Client: How does a small helical binder grip a site made mostly of loops, where greasy methionine, leucine and proline side chains mingle with an aspartate and polar backbone? The target is a thioesterase domain-containing protein from Actinomycetes.

Target sequence: MAEDGVYEPVQVHFDDLDAMGLLHNSRYALLVERAIGAYWQRLGWSADPGRSAFKDVLLAVREFKVTYHAPIMEAGEPVVHFWMERMGRTSGVYGFRVLSADRSVVHADGYRVNVNLDPATLRPAPFSAELRTAAEPLLRAPLPC

Starting minibinder: SMKAILRAALREQNFEATEEDVQELADLSVFSLASNMPGVDFTYEELAPILRHMVRNWVPRERPARQ

Co-folded model of the target and the binder:
Amino acid sequence: MAEDGVYEPVQVHFDDLDAMGLLHNSRYALLVERAIGAYWQRLGWSADPGRSAFKDVLLAVREFKVTYHAPIMEAGEPVVHFWMERMGRTSGVYGFRVLSADRSVVHADGYRVNVNLDPATLRPAPFSAELRTAAEPLLRAPLPC
Amino acid sequence: SMKAILRAALREQNFEATEEDVQELADLSVFSLASNMPGVDFTYEELAPILRHMVRNWVPRERPARQ
Repeated sequence: MAEDGVYEPVQVHFDDLDAMGLLHNSRYALLVERAIGAYWQRLGWSADPGRSAFKDVLLAVREFKVTYHAPIMEAGEPVVHFWMERMGRTSGVYGFRVLSADRSVVHADGYRVNVNLDPATLRPAPFSAELRTAAEPLLRAPLPC
Repeated sequence: SMKAILRAALREQNFEATEEDVQELADLSVFSLASNMPGVDFTYEELAPILRHMVRNWVPRERPARQ
């Protein structure tokens, strides 16, 4: 069974849980953002244009959907599983799941749409060749019909 | 039936709850679930362990540890 995408552990601290011991809903999106960010950071991406390995420094979030299924109820290292559903000229779509550490529970899933912006105009701009090449491992391979 | 699960969990924790305690705990449990898991319809099998967990977190706050 081939596993596509990336499985990135993320940190939940005890202080992230509410008084009843549940992770707040807003933290699920943060876990996803941190996981995707960690992947790109390892490849040299930075929001600072002088330090980034990529010319694509203004990657805005246009849509972020999280569907909740089961609460995270303890501190630890849940796993964000993510991949790219598609990558167009100026935008890309991640799919994701937030999983328990042993991957047996799906806590949440959803999708995230990023748009590359020209920092001077704030309009969509094409992804760089470098970013497209680096994103290739996240894309699902075409399958025969 | 949420209160039945909460009462059983309180007994597991050796907490002598008044009816006011049970009502408060039920209200807090509903609020926490609605806030943190919006739109999720839990089955009874899914809800029971969540409520037991919430009681375990609630009881120390209501009965401070002995010094």

Consultant: It has to cover the nonpolar surface while leaving polar groups a partner or access to water. All the structures and binding outcomes we discuss come from a prediction model, and none is measured. Each design is compared with the parent, the best sequence so far.

Client: What does P38L+I50A do to the binder?

Consultant: It scores far below the parent. Pro38, in the binder's loop, rests on target Tyr68, while Ile50 in helix 3 covers target Pro71 and Met73. Leucine may loosen the loop and alanine may leave a gap, but the variant has no reliable placement to check.

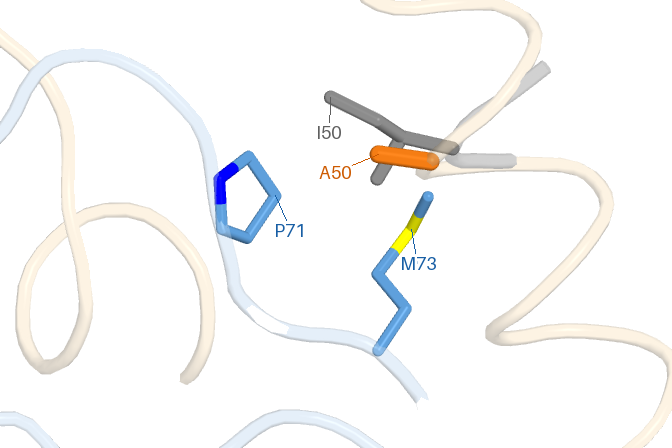
I50A near target Pro71 and Met73, with the old side chain gray, the new one orange and target residues blue. The close-ups each come from a single predicted structure, whose polar contacts are dashed; the text follows the consensus of the predictions, so the two can differ.

Client: And M37F+I50V?

Consultant: That pair is predicted to diminish binding greatly. Binder Met37 reaches from the loop to target Tyr28, Tyr68, Ala70 and Pro71. The new contacts are uncertain, though a rigid ring may not fit there, and valine offers the target less surface than Ile50.

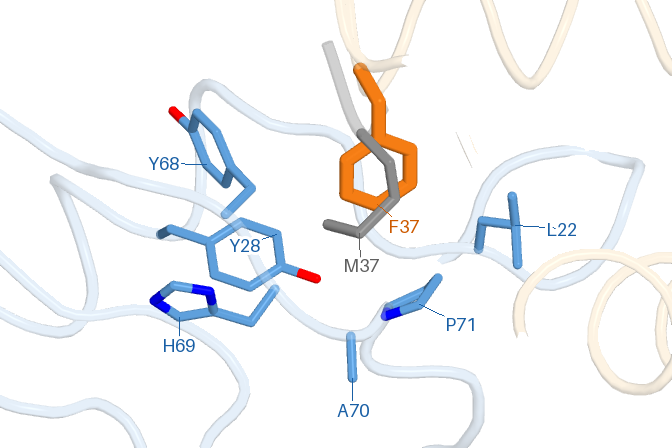
M37F among target Leu22, Tyr28, Tyr68, His69, Ala70 and Pro71.

Client: What about L28G+S29P, in helix 2?

Consultant: The design scores below the parent. Binder Leu28 lies against target Met20, which binder Ser29 only grazes. Glycine and proline both tend to destabilize helices, perhaps explaining why no dependable binding geometry emerges.

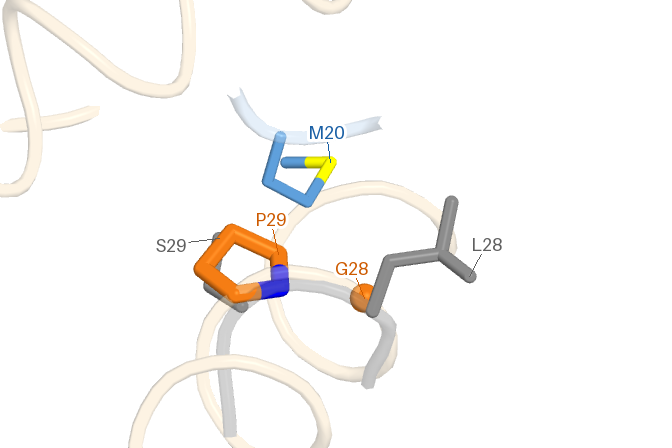
L28G and S29P beside target Met20.

Client: How does L28I+M37L fare?

Consultant: It is predicted to diminish binding. Binder Ile28 still meets target Met20, but Leu37 misses target Tyr28, which methionine reaches. Binder Ser32 also loses its hydrogen bond to target Asp18 and its contact with Met20. Shape seems to matter even among hydrophobic residues.

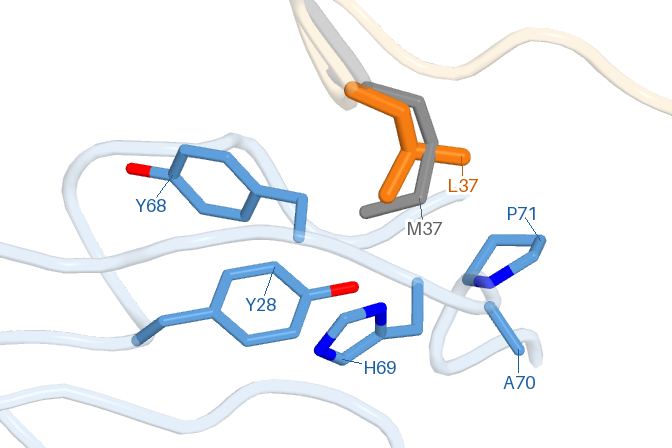
M37L with target Tyr28, Tyr68, His69, Ala70 and Pro71.

Client: And N57L+R61Y, in helix 3?

Consultant: This scores below the parent. Asn57 sits against target Met20 and Gly21, whereas leucine only brushes them, and tyrosine gives up Arg61's contact with target Ala19. Binder His53 also loses its packing and hydrogen bond at target Gly21, suggesting that this edge loosens.

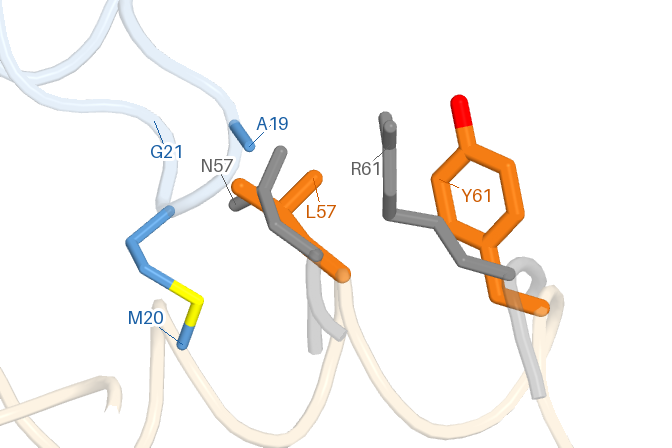
N57L and R61Y near target Ala19, Met20 and Gly21.

Client: What comes of F42L+R61L?

Consultant: The replacements are predicted to diminish binding. In the parent, loop residue Phe42 covers target Pro71, and Arg61 meets target Ala19. Aromatic rings stack well on proline, so losing one may contribute, but the variant cannot be placed with confidence.

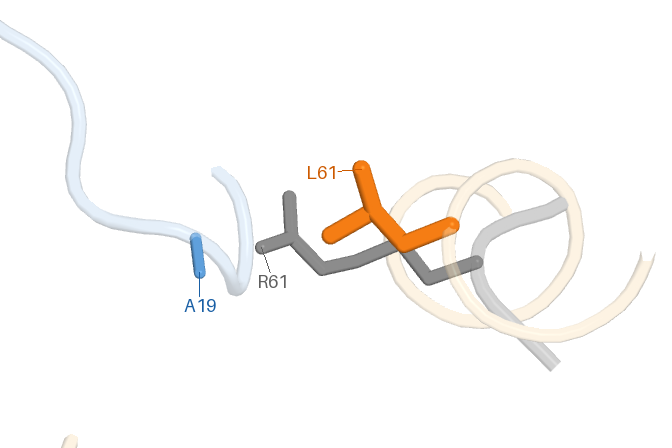
R61L beside target Ala19.

Client: And P38V+R61F?

Consultant: That design scores far below the parent. The original residues touch target Tyr68 and Ala19, respectively; where the new ones settle is unclear. Losing proline's backbone restraint is a possible cause, though the two effects cannot be separated.

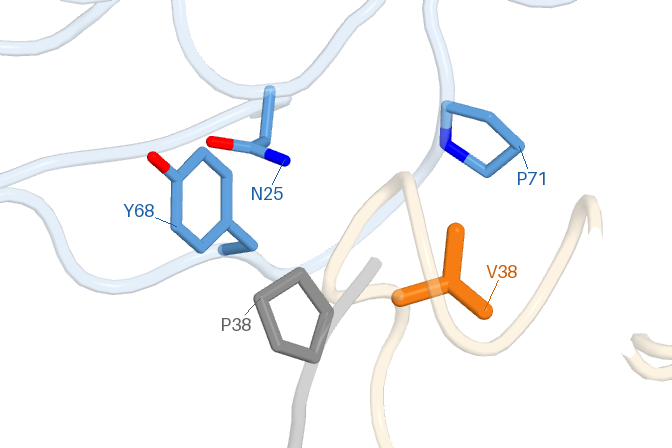
P38V laid onto the earlier design's pose, with target Asn25, Tyr68 and Pro71.

Client: What happens with L25F+R61N?

Consultant: It scores below the parent. Leu25 in helix 2 skims target Met20 and Arg61 meets target Ala19, but neither replacement keeps a lasting contact. Binder Met37 trades target Tyr28 for His69, and binder Trp58 picks up Ala19, apparently without making up the loss.

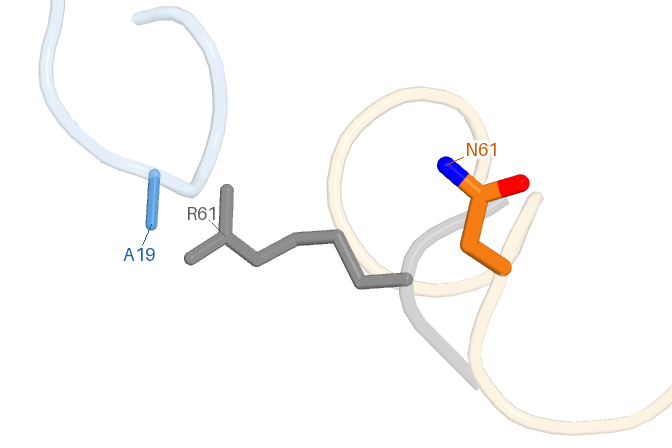
R61N beside target Ala19.

Client: How about L28F+M54F?

Consultant: This is predicted to diminish binding. Binder Leu28 and Met54 meet target Met20 from separate helices, and Met54 also touches target Leu22. Two rings may crowd that space, although the resulting arrangement is unresolved.

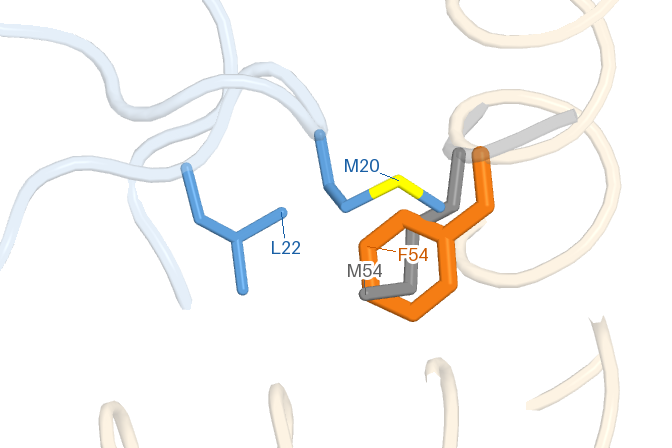
M54F near target Met20 and Leu22.

Client: And L28F+P38A?

Consultant: It scores far below the parent. The replacements alter side chains facing target Met20 and Tyr68, and no trustworthy complex results. Leucine, valine and alanine at binder position 38 all accompany large drops, which implicates the lost proline without isolating it.

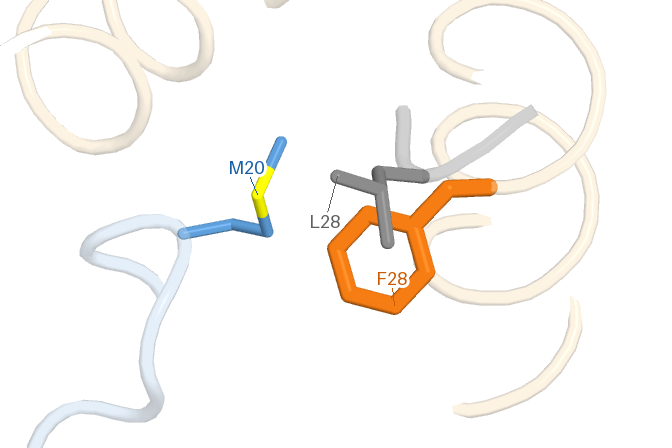
L28F beside target Met20.

Client: What does N36A do?

Consultant: It is predicted to boost binding, and this design becomes the parent. Asn36 in helix 2 hydrogen-bonds to target Asp18 and touches His24; alanine instead nestles against target Leu22. Binder Ser35 gains a backbone-to-backbone hydrogen bond with target Asn25, which binder Pro38 now touches too. The small, helix-friendly side chain plausibly lets the backbones approach, outweighing the lost bond.

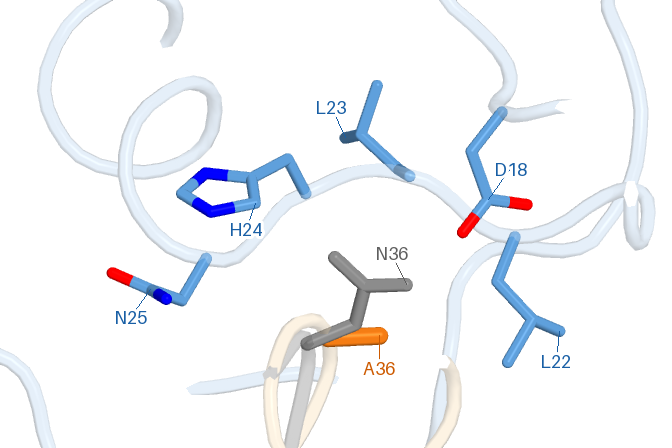
N36A with target Asp18, Leu22, Leu23, His24 and Asn25.

Client: And M37I+P38T?

Consultant: The pair scores far below the new parent. Binder Met37 and Pro38 together span target Asn25, Tyr28, Tyr68, Ala70 and Pro71. Both replacements branch close to the backbone and may distort the loop, though their contacts cannot be assigned reliably.

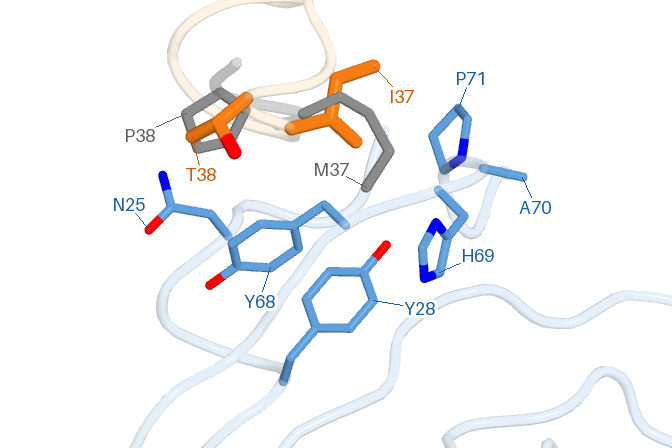
M37I and P38T among target Asn25, Tyr28, Tyr68, His69, Ala70 and Pro71.

Client: What about I50S+N57W?

Consultant: It is predicted to diminish binding sharply. Serine is probably too small and polar to take over Ile50's cover of target Pro71 and Met73, while tryptophan may crowd Asn57's place by target Met20 and Gly21. The modelled complex is too uncertain to confirm either idea.

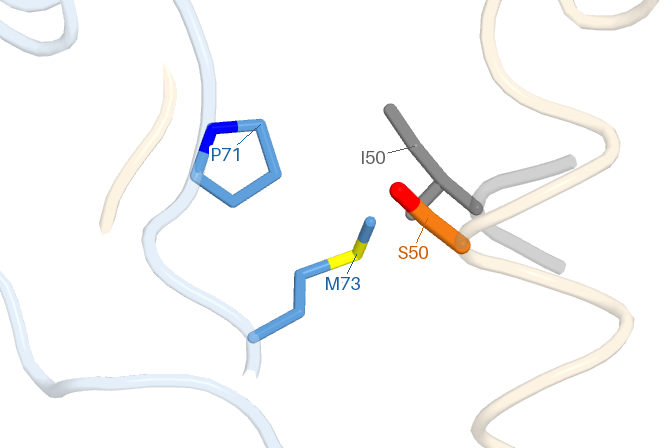
I50S laid onto the earlier design's pose, with target Pro71 and Met73.

Client: How does A36D+W58S compare?

Consultant: It scores far below the parent. Binder Asp36 keeps alanine's contact with target Leu22, adds Leu23 and His24, and takes over Ser35's backbone-to-backbone bond with target Asn25. However, it brings a negative charge close to target Asp18, a likely source of repulsion. Binder Ser32 loses its bond to Asp18, and Met37 loses target Tyr28. Ser58 still touches target Met20, but with a much smaller side chain than tryptophan.

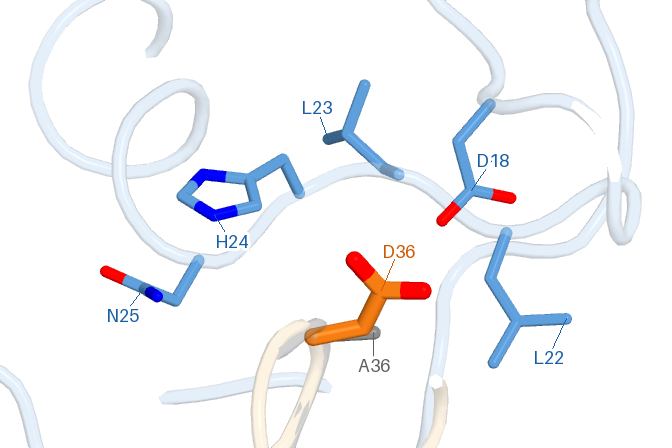
A36D with target Asp18, Leu22, Leu23, His24 and Asn25.

Client: And I50R+R61L?

Consultant: These are predicted to diminish binding greatly. Binder position 50 still meets target Pro71 and Met73, and position 61 still meets target Ala19, so the contacts alone do not explain it. Holding arginine's charge against a nonpolar patch may be costly.

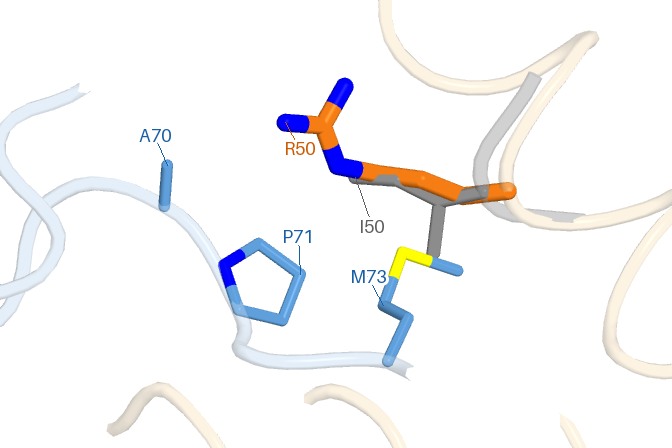
I50R near target Ala70, Pro71 and Met73.

Client: What happens with L25V+P64A?

Consultant: It scores above the parent, and both replacements carry forward. Binder Val25 only grazes target Met20, as leucine does, and position 64 in helix 3 has no persistent contact before or after. The contacts offer no explanation, though replacing proline might steady the helix.

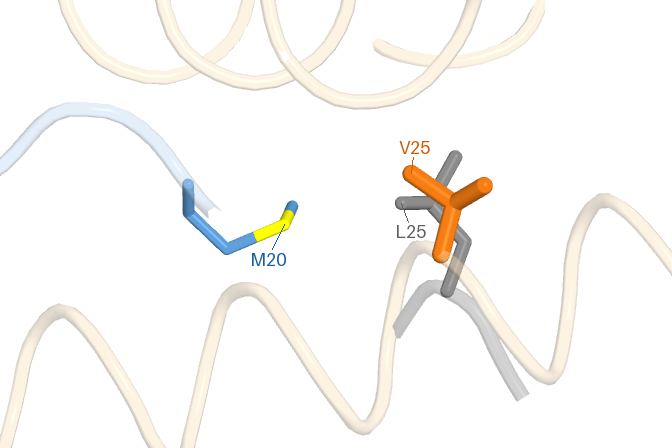
L25V beside target Met20.

Client: And F31E+Y44D?

Consultant: This design is predicted to boost binding and becomes the parent. These binder positions, in helices 2 and 3, make no sustained target contact in either form. Exchanging aromatic residues for acids might suit solvent exposure or favor the fold, but that is conjecture.

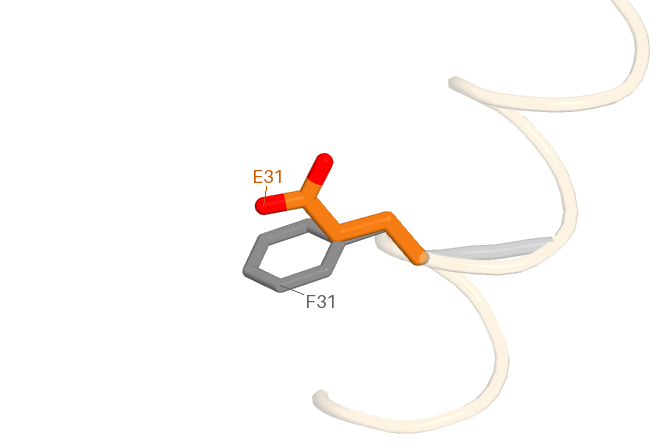
F31E, with no target residue close enough to be drawn.

Client: What does S35N do?

Consultant: It scores about level with the parent, so serine stays. Binder Asn35, in helix 2, keeps the hydrogen bonds to target Asn25 and adds contact with target His24. Those bonds involve backbone atoms, which may explain the tolerance.

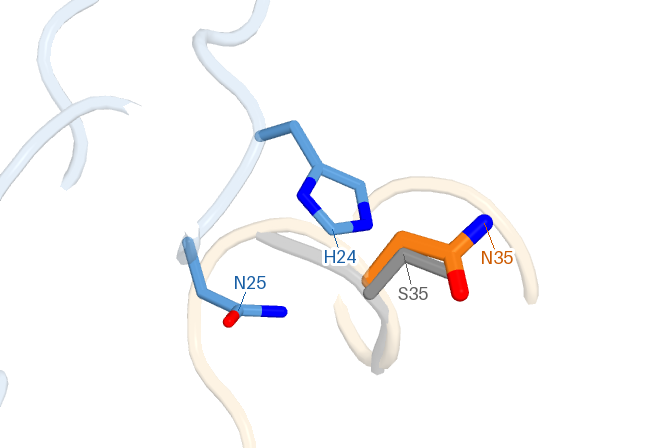
S35N beside target His24 and Asn25.

Client: Which design is best overall?

Consultant: The one carrying L25V+F31E+N36A+Y44D+P64A, which scores far above the start and has a confidently predicted interface.

Its sequence: SMKAILRAALREQNFEATEEDVQEVADLSVESLASAMPGVDFTDEELAPILRHMVRNWVPRERAARQ

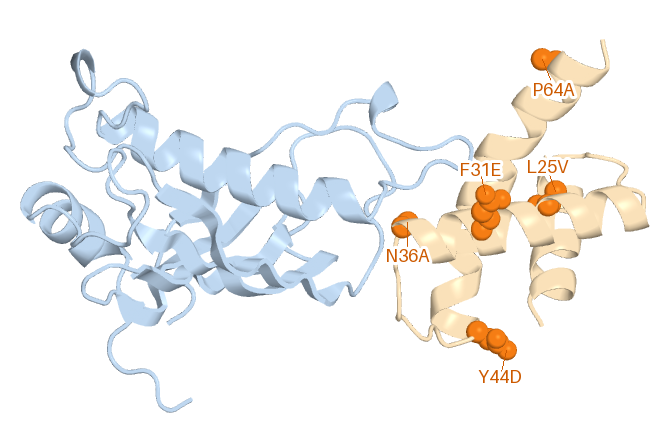
The whole final complex, with the target pale blue, the binder pale orange and side chains that differ from the start as orange spheres.

Client: So what does this target want from a binder?

Consultant: The predictions favor closely fitted nonpolar cover over two patches. Binder Leu28, Met54 and Trp58 gather around target Met20, with binder Leu33 and Ala36 against neighboring Leu22. At the other patch, a flexible Met37 and a rigid Pro38 meet target Tyr68, while an aromatic Phe42 and an aliphatic Ile50 cover target Pro71.

They also favor hydrogen bonds from binder Ser32 to target Asp18, from Ser35 to target Asn25, from His53 to the target backbone at Gly21 and Met73, and from Arg61 to that at Ala19. The clearest preference is for a small, uncharged residue at binder position 36. Away from the interface, Glu31 with Asp44, and Val25 with Ala64, are favored as pairs.

The predictions argue against an acid near target Asp18, extra rings around target Met20, helix breakers in helix 2, replacing binder Met37, Pro38 or Arg61, and shrinking or charging Ile50. Those warnings all come from paired replacements, so each residue's share remains uncertain.